Interviewer: The target is a DUF4183 domain-containing protein from Paenibacillaceae, possibly just one domain, and the site spans strands, loops and a short helix. Our binder is a nanobody, numbered sequentially.

Target: MIIPTVQRYFYITDSDIQGPQVIPATEFTGDGGGPISEFTNLGQNSYSNLYINGILQEGSIYNVSLNALTINPNGSTIFAGEPIILEIVQFSAQVFP

Starting nanobody: QVQLQESGGGLVQPGGSLRLSCAASGSVSSINTMGWYRQTPGNQRELVATIGTDGSTVYADSLKGRFTISRENAENTVYLQMNSLKPEDTAIYYCKYFQLLGGPLVAAYWGQGTQVTVSS

The two are predicted to dock like this:
Amino acid sequence: MIIPTVQRYFYITDSDIQGPQVIPATEFTGDGGGPISEFTNLGQNSYSNLYINGILQEGSIYNVSLNALTINPNGSTIFAGEPIILEIVQFSAQVFP
Amino acid sequence: QVQLQESGGGLVQPGGSLRLSCAASGSVSSINTMGWYRQTPGNQRELVATIGTDGSTVYADSLKGRFTISRENAENTVYLQMNSLKPEDTAIYYCKYFQLLGGPLVAAYWGQGTQVTVSS
Repeated sequence: MIIPTVQRYFYITDSDIQGPQVIPATEFTGDGGGPISEFTNLGQNSYSNLYINGILQEGSIYNVSLNALTINPNGSTIFAGEPIILEIVQFSAQVFP
Repeated sequence: QVQLQESGGGLVQPGGSLRLSCAASGSVSSINTMGWYRQTPGNQRELVATIGTDGSTVYADSLKGRFTISRENAENTVYLQMNSLKPEDTAIYYCKYFQLLGGPLVAAYWGQGTQVTVSS
């Protein structure tokens, strides 16, 4: 059986983002409401979704590493106060008796 | 709304210590993250340390061992103990409060900042 595991990571920018920006994972809050050090469920058999102000973003504008989210808005502006939500879905196999 | 009251900044000699405090009041969530950022002129705010209501912590790597974050959940108050202070620690220190409102909604609040000056 293939089981998805979902983790969500939350950030609010305090200034406008108009060009390339690196946001360390340590700036994010996880689903439990606490700080995180890394995007721990990133790996093989995973994919990500990025939401800015609730709007799903094209995959070409960002890259996720273990310790950072890199965003290039490519001519757009992410305004101060807009929530940035990174969702990482990881699949695993589980065998039941 | 959440209001943040910071205190504990000031002037200190190199090698000295300070303890910053920040109390959150108003519509404070039972689950939140509070912490400290610092800023020097012409630079972006940088993380110092954060702590969740569950006690989990994150520190900037360069400050680990010199600074200790703690909190009193009943008082919604976070503390930053800063030891072995260096001139490069001179900055405005901002309290930050972050909470999830359920679903994708989030809220972040910042204090007014407190000056820490380490003079050589």

How do they meet?

Designer: The nanobody's CDR3 covers target Phe10 and Ile12, while CDR1 and CDR2 meet the target's glycine-rich loop around Gly33 and Pro35. All structures and outcomes here are computed predictions, not assay results.

Interviewer: Take p.Ser56Val in CDR2, with p.Pro104Glu and p.Ala108Leu in CDR3. Ser56 grazes target Gly34 and Pro35, Pro104 has no stable partner, and Ala108 rests on target Ile12.

Designer: The model finds this variant more likely to bind, making it the baseline. Val56 packs against target Pro35, a plausibly helpful nonpolar pairing. Glu104 brushes target Pro83, and Leu108 target Ile12 and Asp14. Asp14 trades its salt bridge with binder Arg45 for a hydrogen bond with binder Trp110.

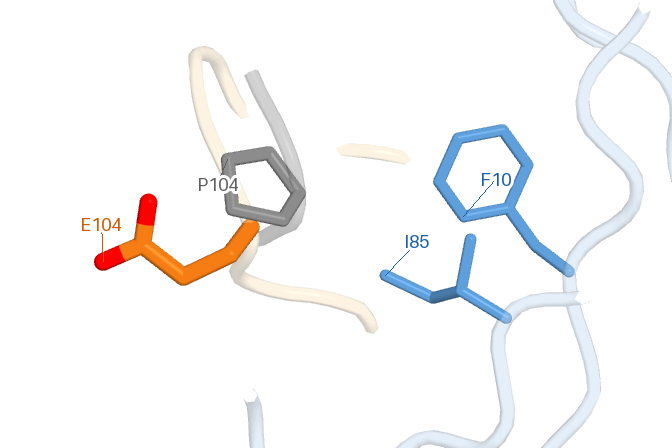
p.Pro104Glu near target Phe10 and Ile85, with old side chain gray, new orange and target blue. Here and below, any dashes link polar atoms that lie close in one sampled model; the description keeps to bonds found in a majority of the models.

Interviewer: What about p.Thr33Asp with p.Leu108Met? CDR1's Thr33 hydrogen-bonds to target Gly33's backbone and touches Pro35; Leu108 brushes target Ile12 and Asp14.

Designer: Much less likely to bind, by the model, with no reliable placement. Aspartate may put charge where threonine suits both backbone and proline ring.

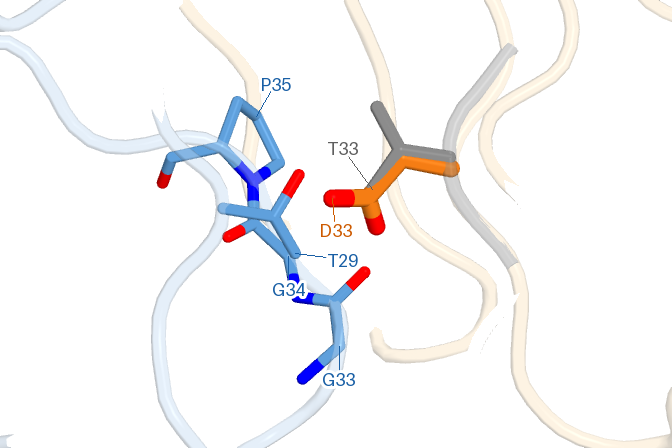
p.Thr33Asp overlaid on the earlier pose, near target Gly33 and Pro35.

Interviewer: And p.Val56Ser with p.Phe98His? Val56 touches target Pro35; CDR3's Phe98 lies against target Phe10, Ile12 and Thr29.

Designer: Binding is less likely in the model, and the pose is uncertain. The starting design accommodates Ser56, so I suspect histidine is too polar for that patch.

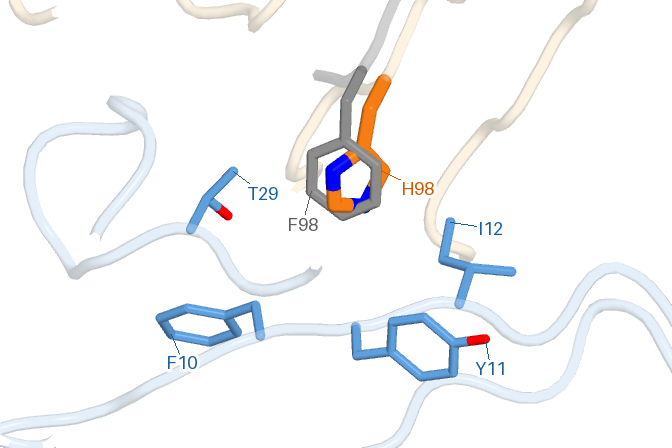
p.Phe98His beside target Phe10, Ile12 and Thr29.

Interviewer: In CDR2, p.Gly52Thr and p.Thr57Phe? Gly52 skims target Gly34 and Pro35; Thr57 has no lasting contact.

Designer: The predicted chance of binding falls sharply, leaving no dependable pose. Position 52 may lack room for a side chain.

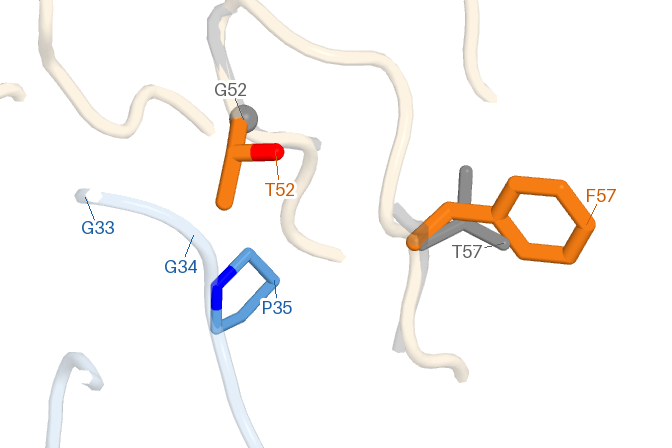
p.Gly52Thr and p.Thr57Phe overlaid on the earlier pose, near target Gly34 and Pro35.

Interviewer: How about p.Asp54Ser, p.Phe98Ile and p.Glu104Asp? CDR2's Asp54 grazes target Gly34, Phe98 covers the Phe10 patch, and Glu104 brushes target Pro83.

Designer: Far less likely to bind, says the model, which cannot place it confidently. Losing the ring may matter, but the three mutations are inseparable.

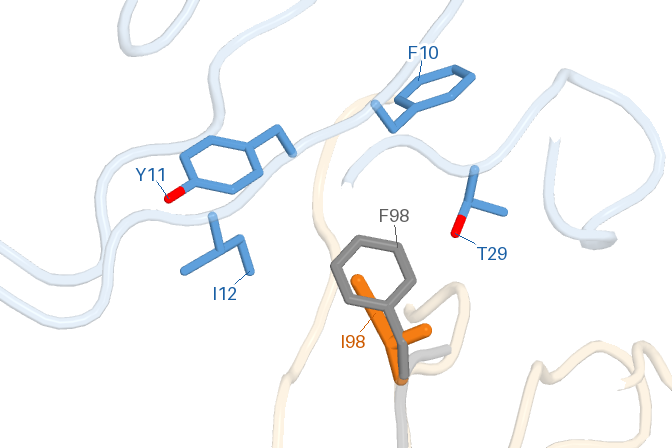
p.Phe98Ile beside target Phe10, Ile12 and Thr29.

Interviewer: Consider p.Ile51Asp and p.Leu100Ser. CDR2's Ile51 skims target Pro35; CDR3's Leu100 meets target Phe10 and Gly33.

Designer: The model rates binding much less likely, with no clear pose. Serine probably covers Phe10 poorly, and aspartate could disturb the nanobody's core, which position 51 usually faces.

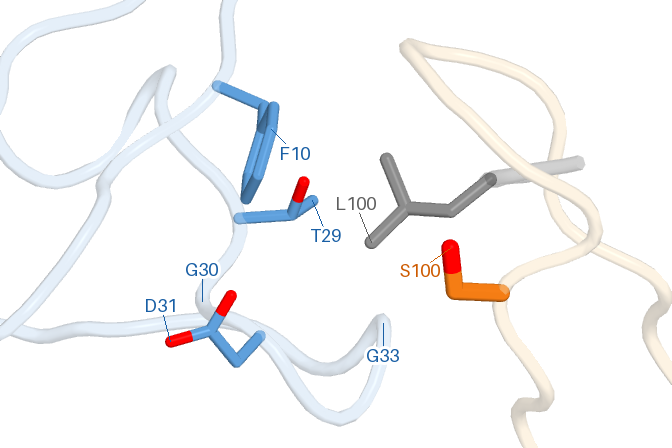
p.Leu100Ser near target Phe10 and Gly33.

Interviewer: And p.Ile31Leu with p.Leu100Arg? CDR1's Ile31 rests on target Gly33, Leu100 on target Phe10 and Gly33.

Designer: More likely to bind, by the model, so both join the baseline. Leu31 keeps the Gly33 contact. Arg100 still touches Phe10, hydrogen-bonds to the backbone of target Gly30 and Asp31, and forms a salt bridge with Asp31. Binder Arg45 regains target Asp14. Arginine's long stem and charged tip seem suitable, though Leu31 could be responsible.

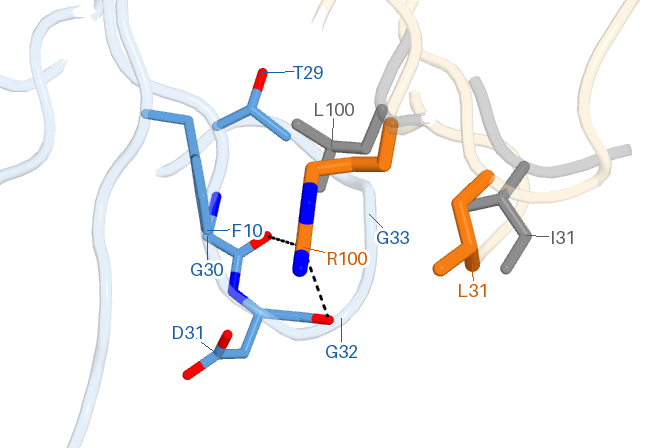
p.Leu100Arg and p.Ile31Leu near target Phe10, Asp31 and Gly33.

Interviewer: What of p.Thr33Ile, p.Thr57Arg and p.Glu104Val? Thr33 bonds to target Gly33, Thr57 now grazes target Pro35, and Glu104 now lies against target Ile85.

Designer: Predicted binding becomes far less likely, and the placement is unreliable. Isoleucine is branched like threonine but lacks its hydrogen-bonding hydroxyl, one possible cause.

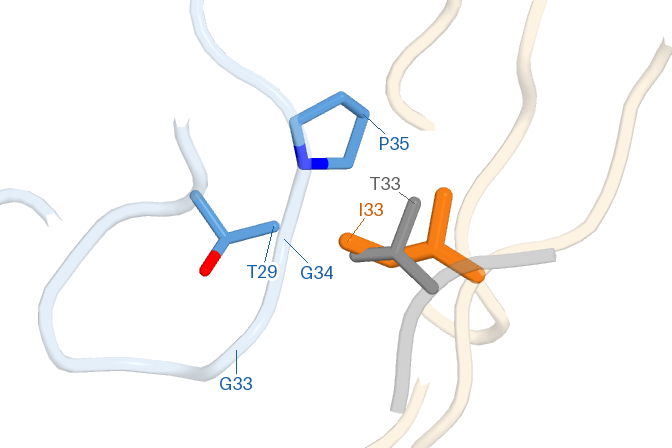
p.Thr33Ile near target Thr29, Gly33 and Pro35.

Interviewer: Then p.Asp54Lys, p.Thr57Met and p.Phe98Val? Asp54 skims target Gly32 and Gly34, Thr57 target Pro35, and Phe98 contacts target Phe10, Tyr11, Ile12 and Thr29.

Designer: The model considers it less likely to bind. Lys54 and Met57 find no stable partners, and Val98 only brushes Thr29. Binder Leu47 gains target Thr26, but binder Val106 loses target Pro83. Valine looks too small to span the patch.

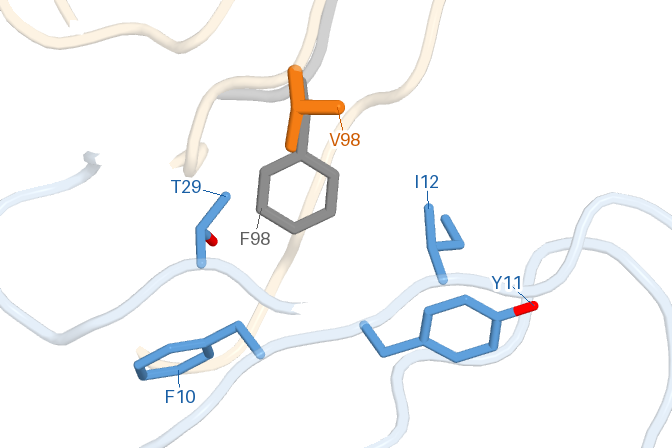
p.Phe98Val beside target Phe10, Tyr11, Ile12 and Thr29.

Interviewer: And p.Leu31Gln with p.Asp54Glu? Leu31 sits on target Gly33; Asp54 grazes target Gly32 and Gly34.

Designer: Its modelled likelihood of binding drops steeply, with no trustworthy pose. Position 31 may need a nonpolar side chain, but these sparse contacts explain little.

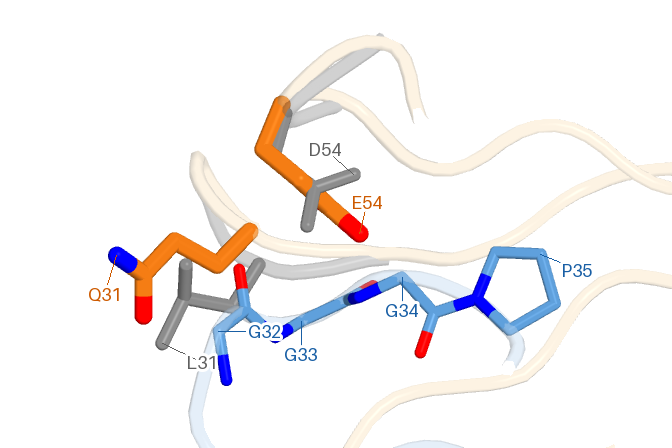
p.Asp54Glu and p.Leu31Gln overlaid on the earlier pose, near target Gly32, Gly33 and Gly34.

Interviewer: Take p.Leu31Phe, p.Phe98Tyr and p.Val106Thr. Leu31 touches target Gly33, Phe98 the Phe10 patch, and CDR3's Val106 target Phe10, Ile12 and Pro83.

Designer: By the model, much less likely to bind, and its position is unresolved. Two new hydroxyls may suit that greasy surface poorly, or Phe31 may crowd the loop.

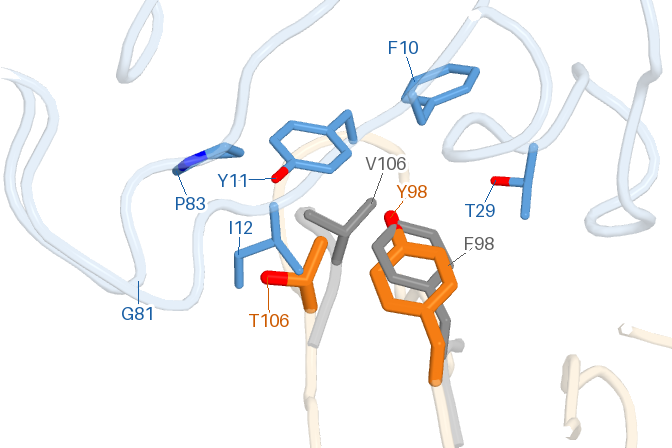
p.Phe98Tyr and p.Val106Thr near target Phe10, Ile12 and Pro83.

Interviewer: What about p.Asn32Phe with p.Phe98Lys? CDR1's Asn32 just reaches target Gly33, while Phe98 covers the patch.

Designer: The prediction makes binding far less likely and offers no firm pose. Burying lysine's charge against target Phe10 and Ile12 is probably costly.

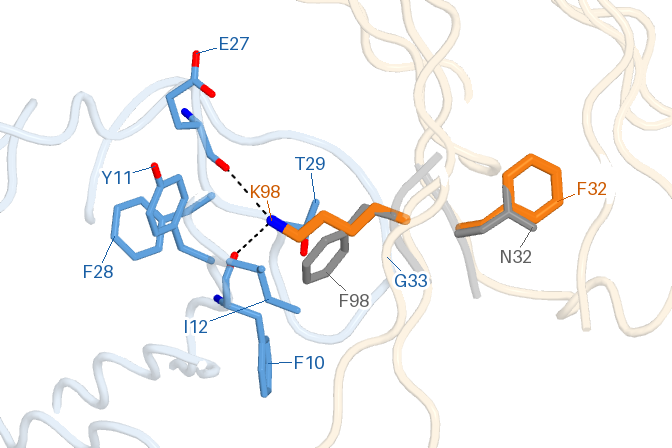
p.Phe98Lys and p.Asn32Phe near target Phe10, Ile12 and Gly33.

Interviewer: And p.Thr33Phe with p.Arg100Tyr? Thr33 holds target Gly33 and Pro35; Arg100 engages target Phe10, Gly30 and Asp31.

Designer: This variant is much less likely to bind, by the model, and lacks a convincing placement. Either ring might crowd the target's loop, and Phe33 has no hydroxyl.

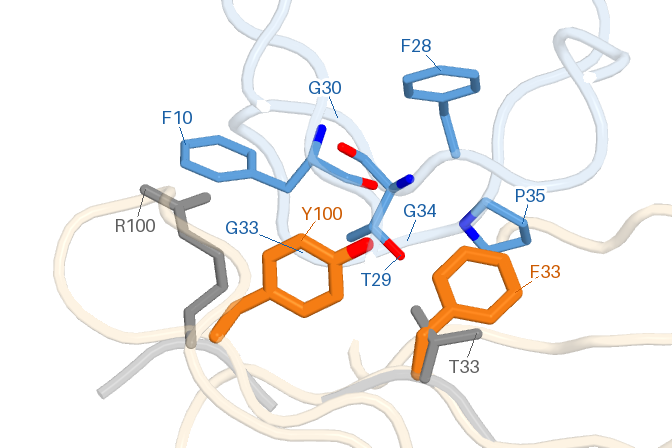
p.Arg100Tyr and p.Thr33Phe overlaid on the earlier pose, near target Phe10, Gly30 and Gly33.

Interviewer: How does p.Asn32Tyr with p.Phe98Arg fare? Asn32 grazes target Gly33, and Phe98 spans target Phe10 to Thr29.

Designer: Far less likely to bind in the model, with the pose in doubt. Again, charge at 98 accompanies a ring at 32, and either could be the cause.

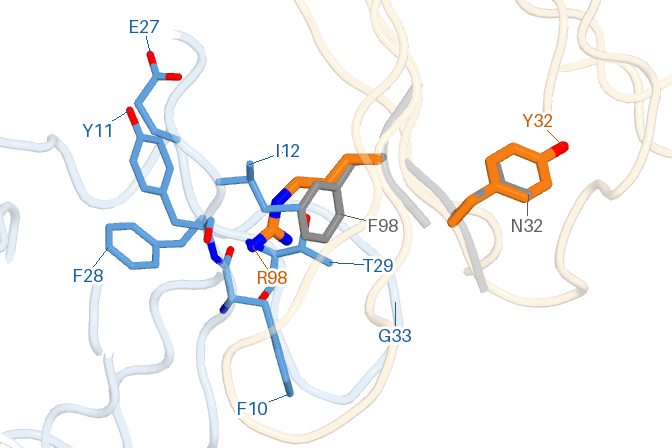
p.Phe98Arg and p.Asn32Tyr near target Phe10, Ile12 and Gly33.

Interviewer: Consider p.Thr53Ser with p.Arg100Leu. CDR2's Thr53 has no persistent contact; Arg100 touches target Phe10 and bonds to Gly30 and Asp31.

Designer: The model finds it much more likely to bind, and it becomes the baseline. Ser53 brushes target Gly32 and Gly33, Leu100 packs against target Phe10 and Asp31, and binder Thr33 gains a hydrogen bond to target Thr29. Arginine's salt bridge thus appears dispensable. The smaller serine may let the loop settle closer, but neither mutation is isolated.

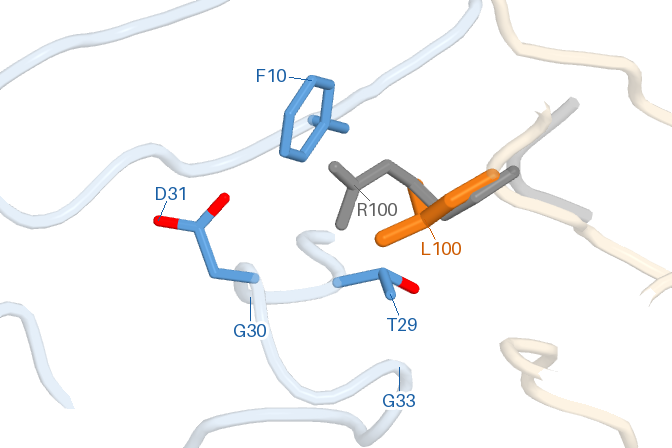
p.Arg100Leu near target Phe10, Gly30 and Asp31.

Interviewer: And p.Thr33Trp, p.Ile51Tyr and p.Gly103Ser? Thr33 bonds to target Thr29 and Gly33, Ile51 skims target Pro35, and CDR3's Gly103 grazes target Phe10.

Designer: Binding is predicted to be far less likely, without a settled pose. Two large rings may overfill the space, and tryptophan is unlikely to reproduce threonine's bonds.

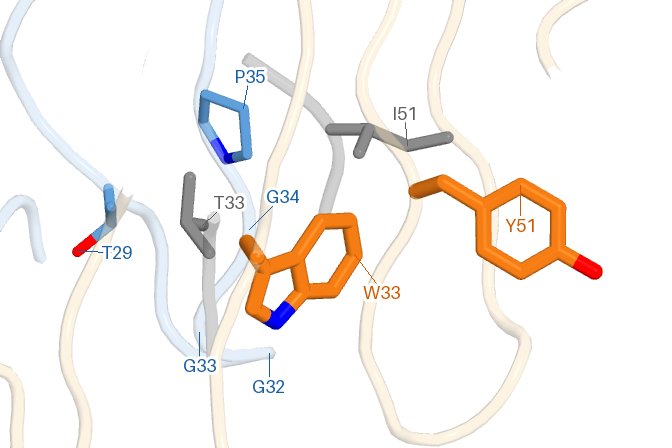
p.Thr33Trp and p.Ile51Tyr near target Thr29, Gly33 and Pro35.

Interviewer: What about p.Ile51Phe with p.Ser53Asn? Ile51 lightly touches target Pro35, and Ser53 target Gly32 and Gly33.

Designer: Much less likely to bind, by the model, with no credible placement. Added bulk may distort CDR2, though such light contacts cannot confirm it.

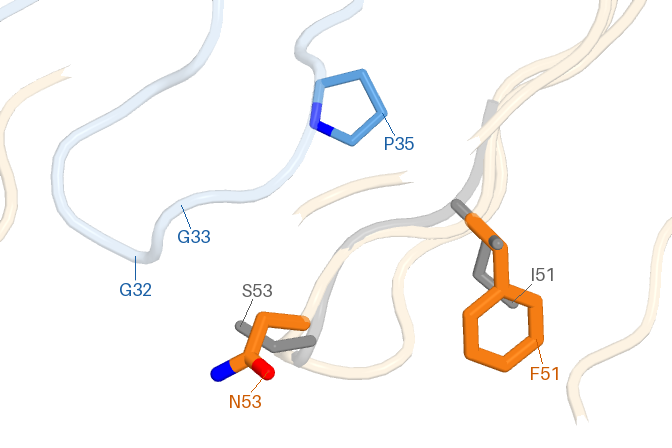
p.Ser53Asn and p.Ile51Phe near target Gly32, Gly33 and Pro35.

Interviewer: Which design comes out best?

Designer: The one carrying p.Ile31Leu, p.Thr53Ser, p.Ser56Val, p.Pro104Glu and p.Ala108Leu. It has a confidently predicted interface and is, by the model, far more likely to bind than the start.

Its sequence: QVQLQESGGGLVQPGGSLRLSCAASGSVSSLNTMGWYRQTPGNQRELVATIGSDGVTVYADSLKGRFTISRENAENTVYLQMNSLKPEDTAIYYCKYFQLLGGELVALYWGQGTQVTVSS

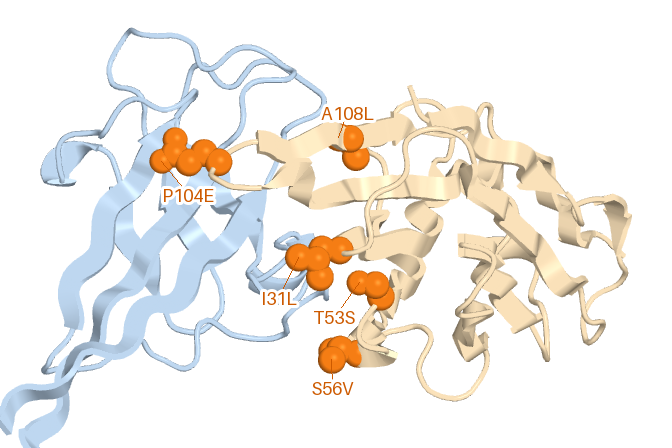
The final complex, target pale blue and binder pale orange, with changed side chains as orange spheres.

Interviewer: What does this target want from a binder?

Designer: The predictions favor nonpolar cover for target Phe10 and Ile12, supplied by binder Phe98, Leu100, Val106 and Leu108. Along the target's glycine-rich loop, they favor binder Thr33 for hydrogen bonds, Leu31 against Gly33, small residues at 52 and 53, and Thr50, Val56 and Val58 around Pro35. At the edges, binder Tyr37 bonds to target Glu27, and binder Arg45 and Trp110 to target Asp14.

They disfavor replacing binder Thr33, Ile51 or Phe98, adding rings beside the loop, and putting polar groups on the hydrophobic patch. Since every variant combines mutations, each single-position preference remains an inference.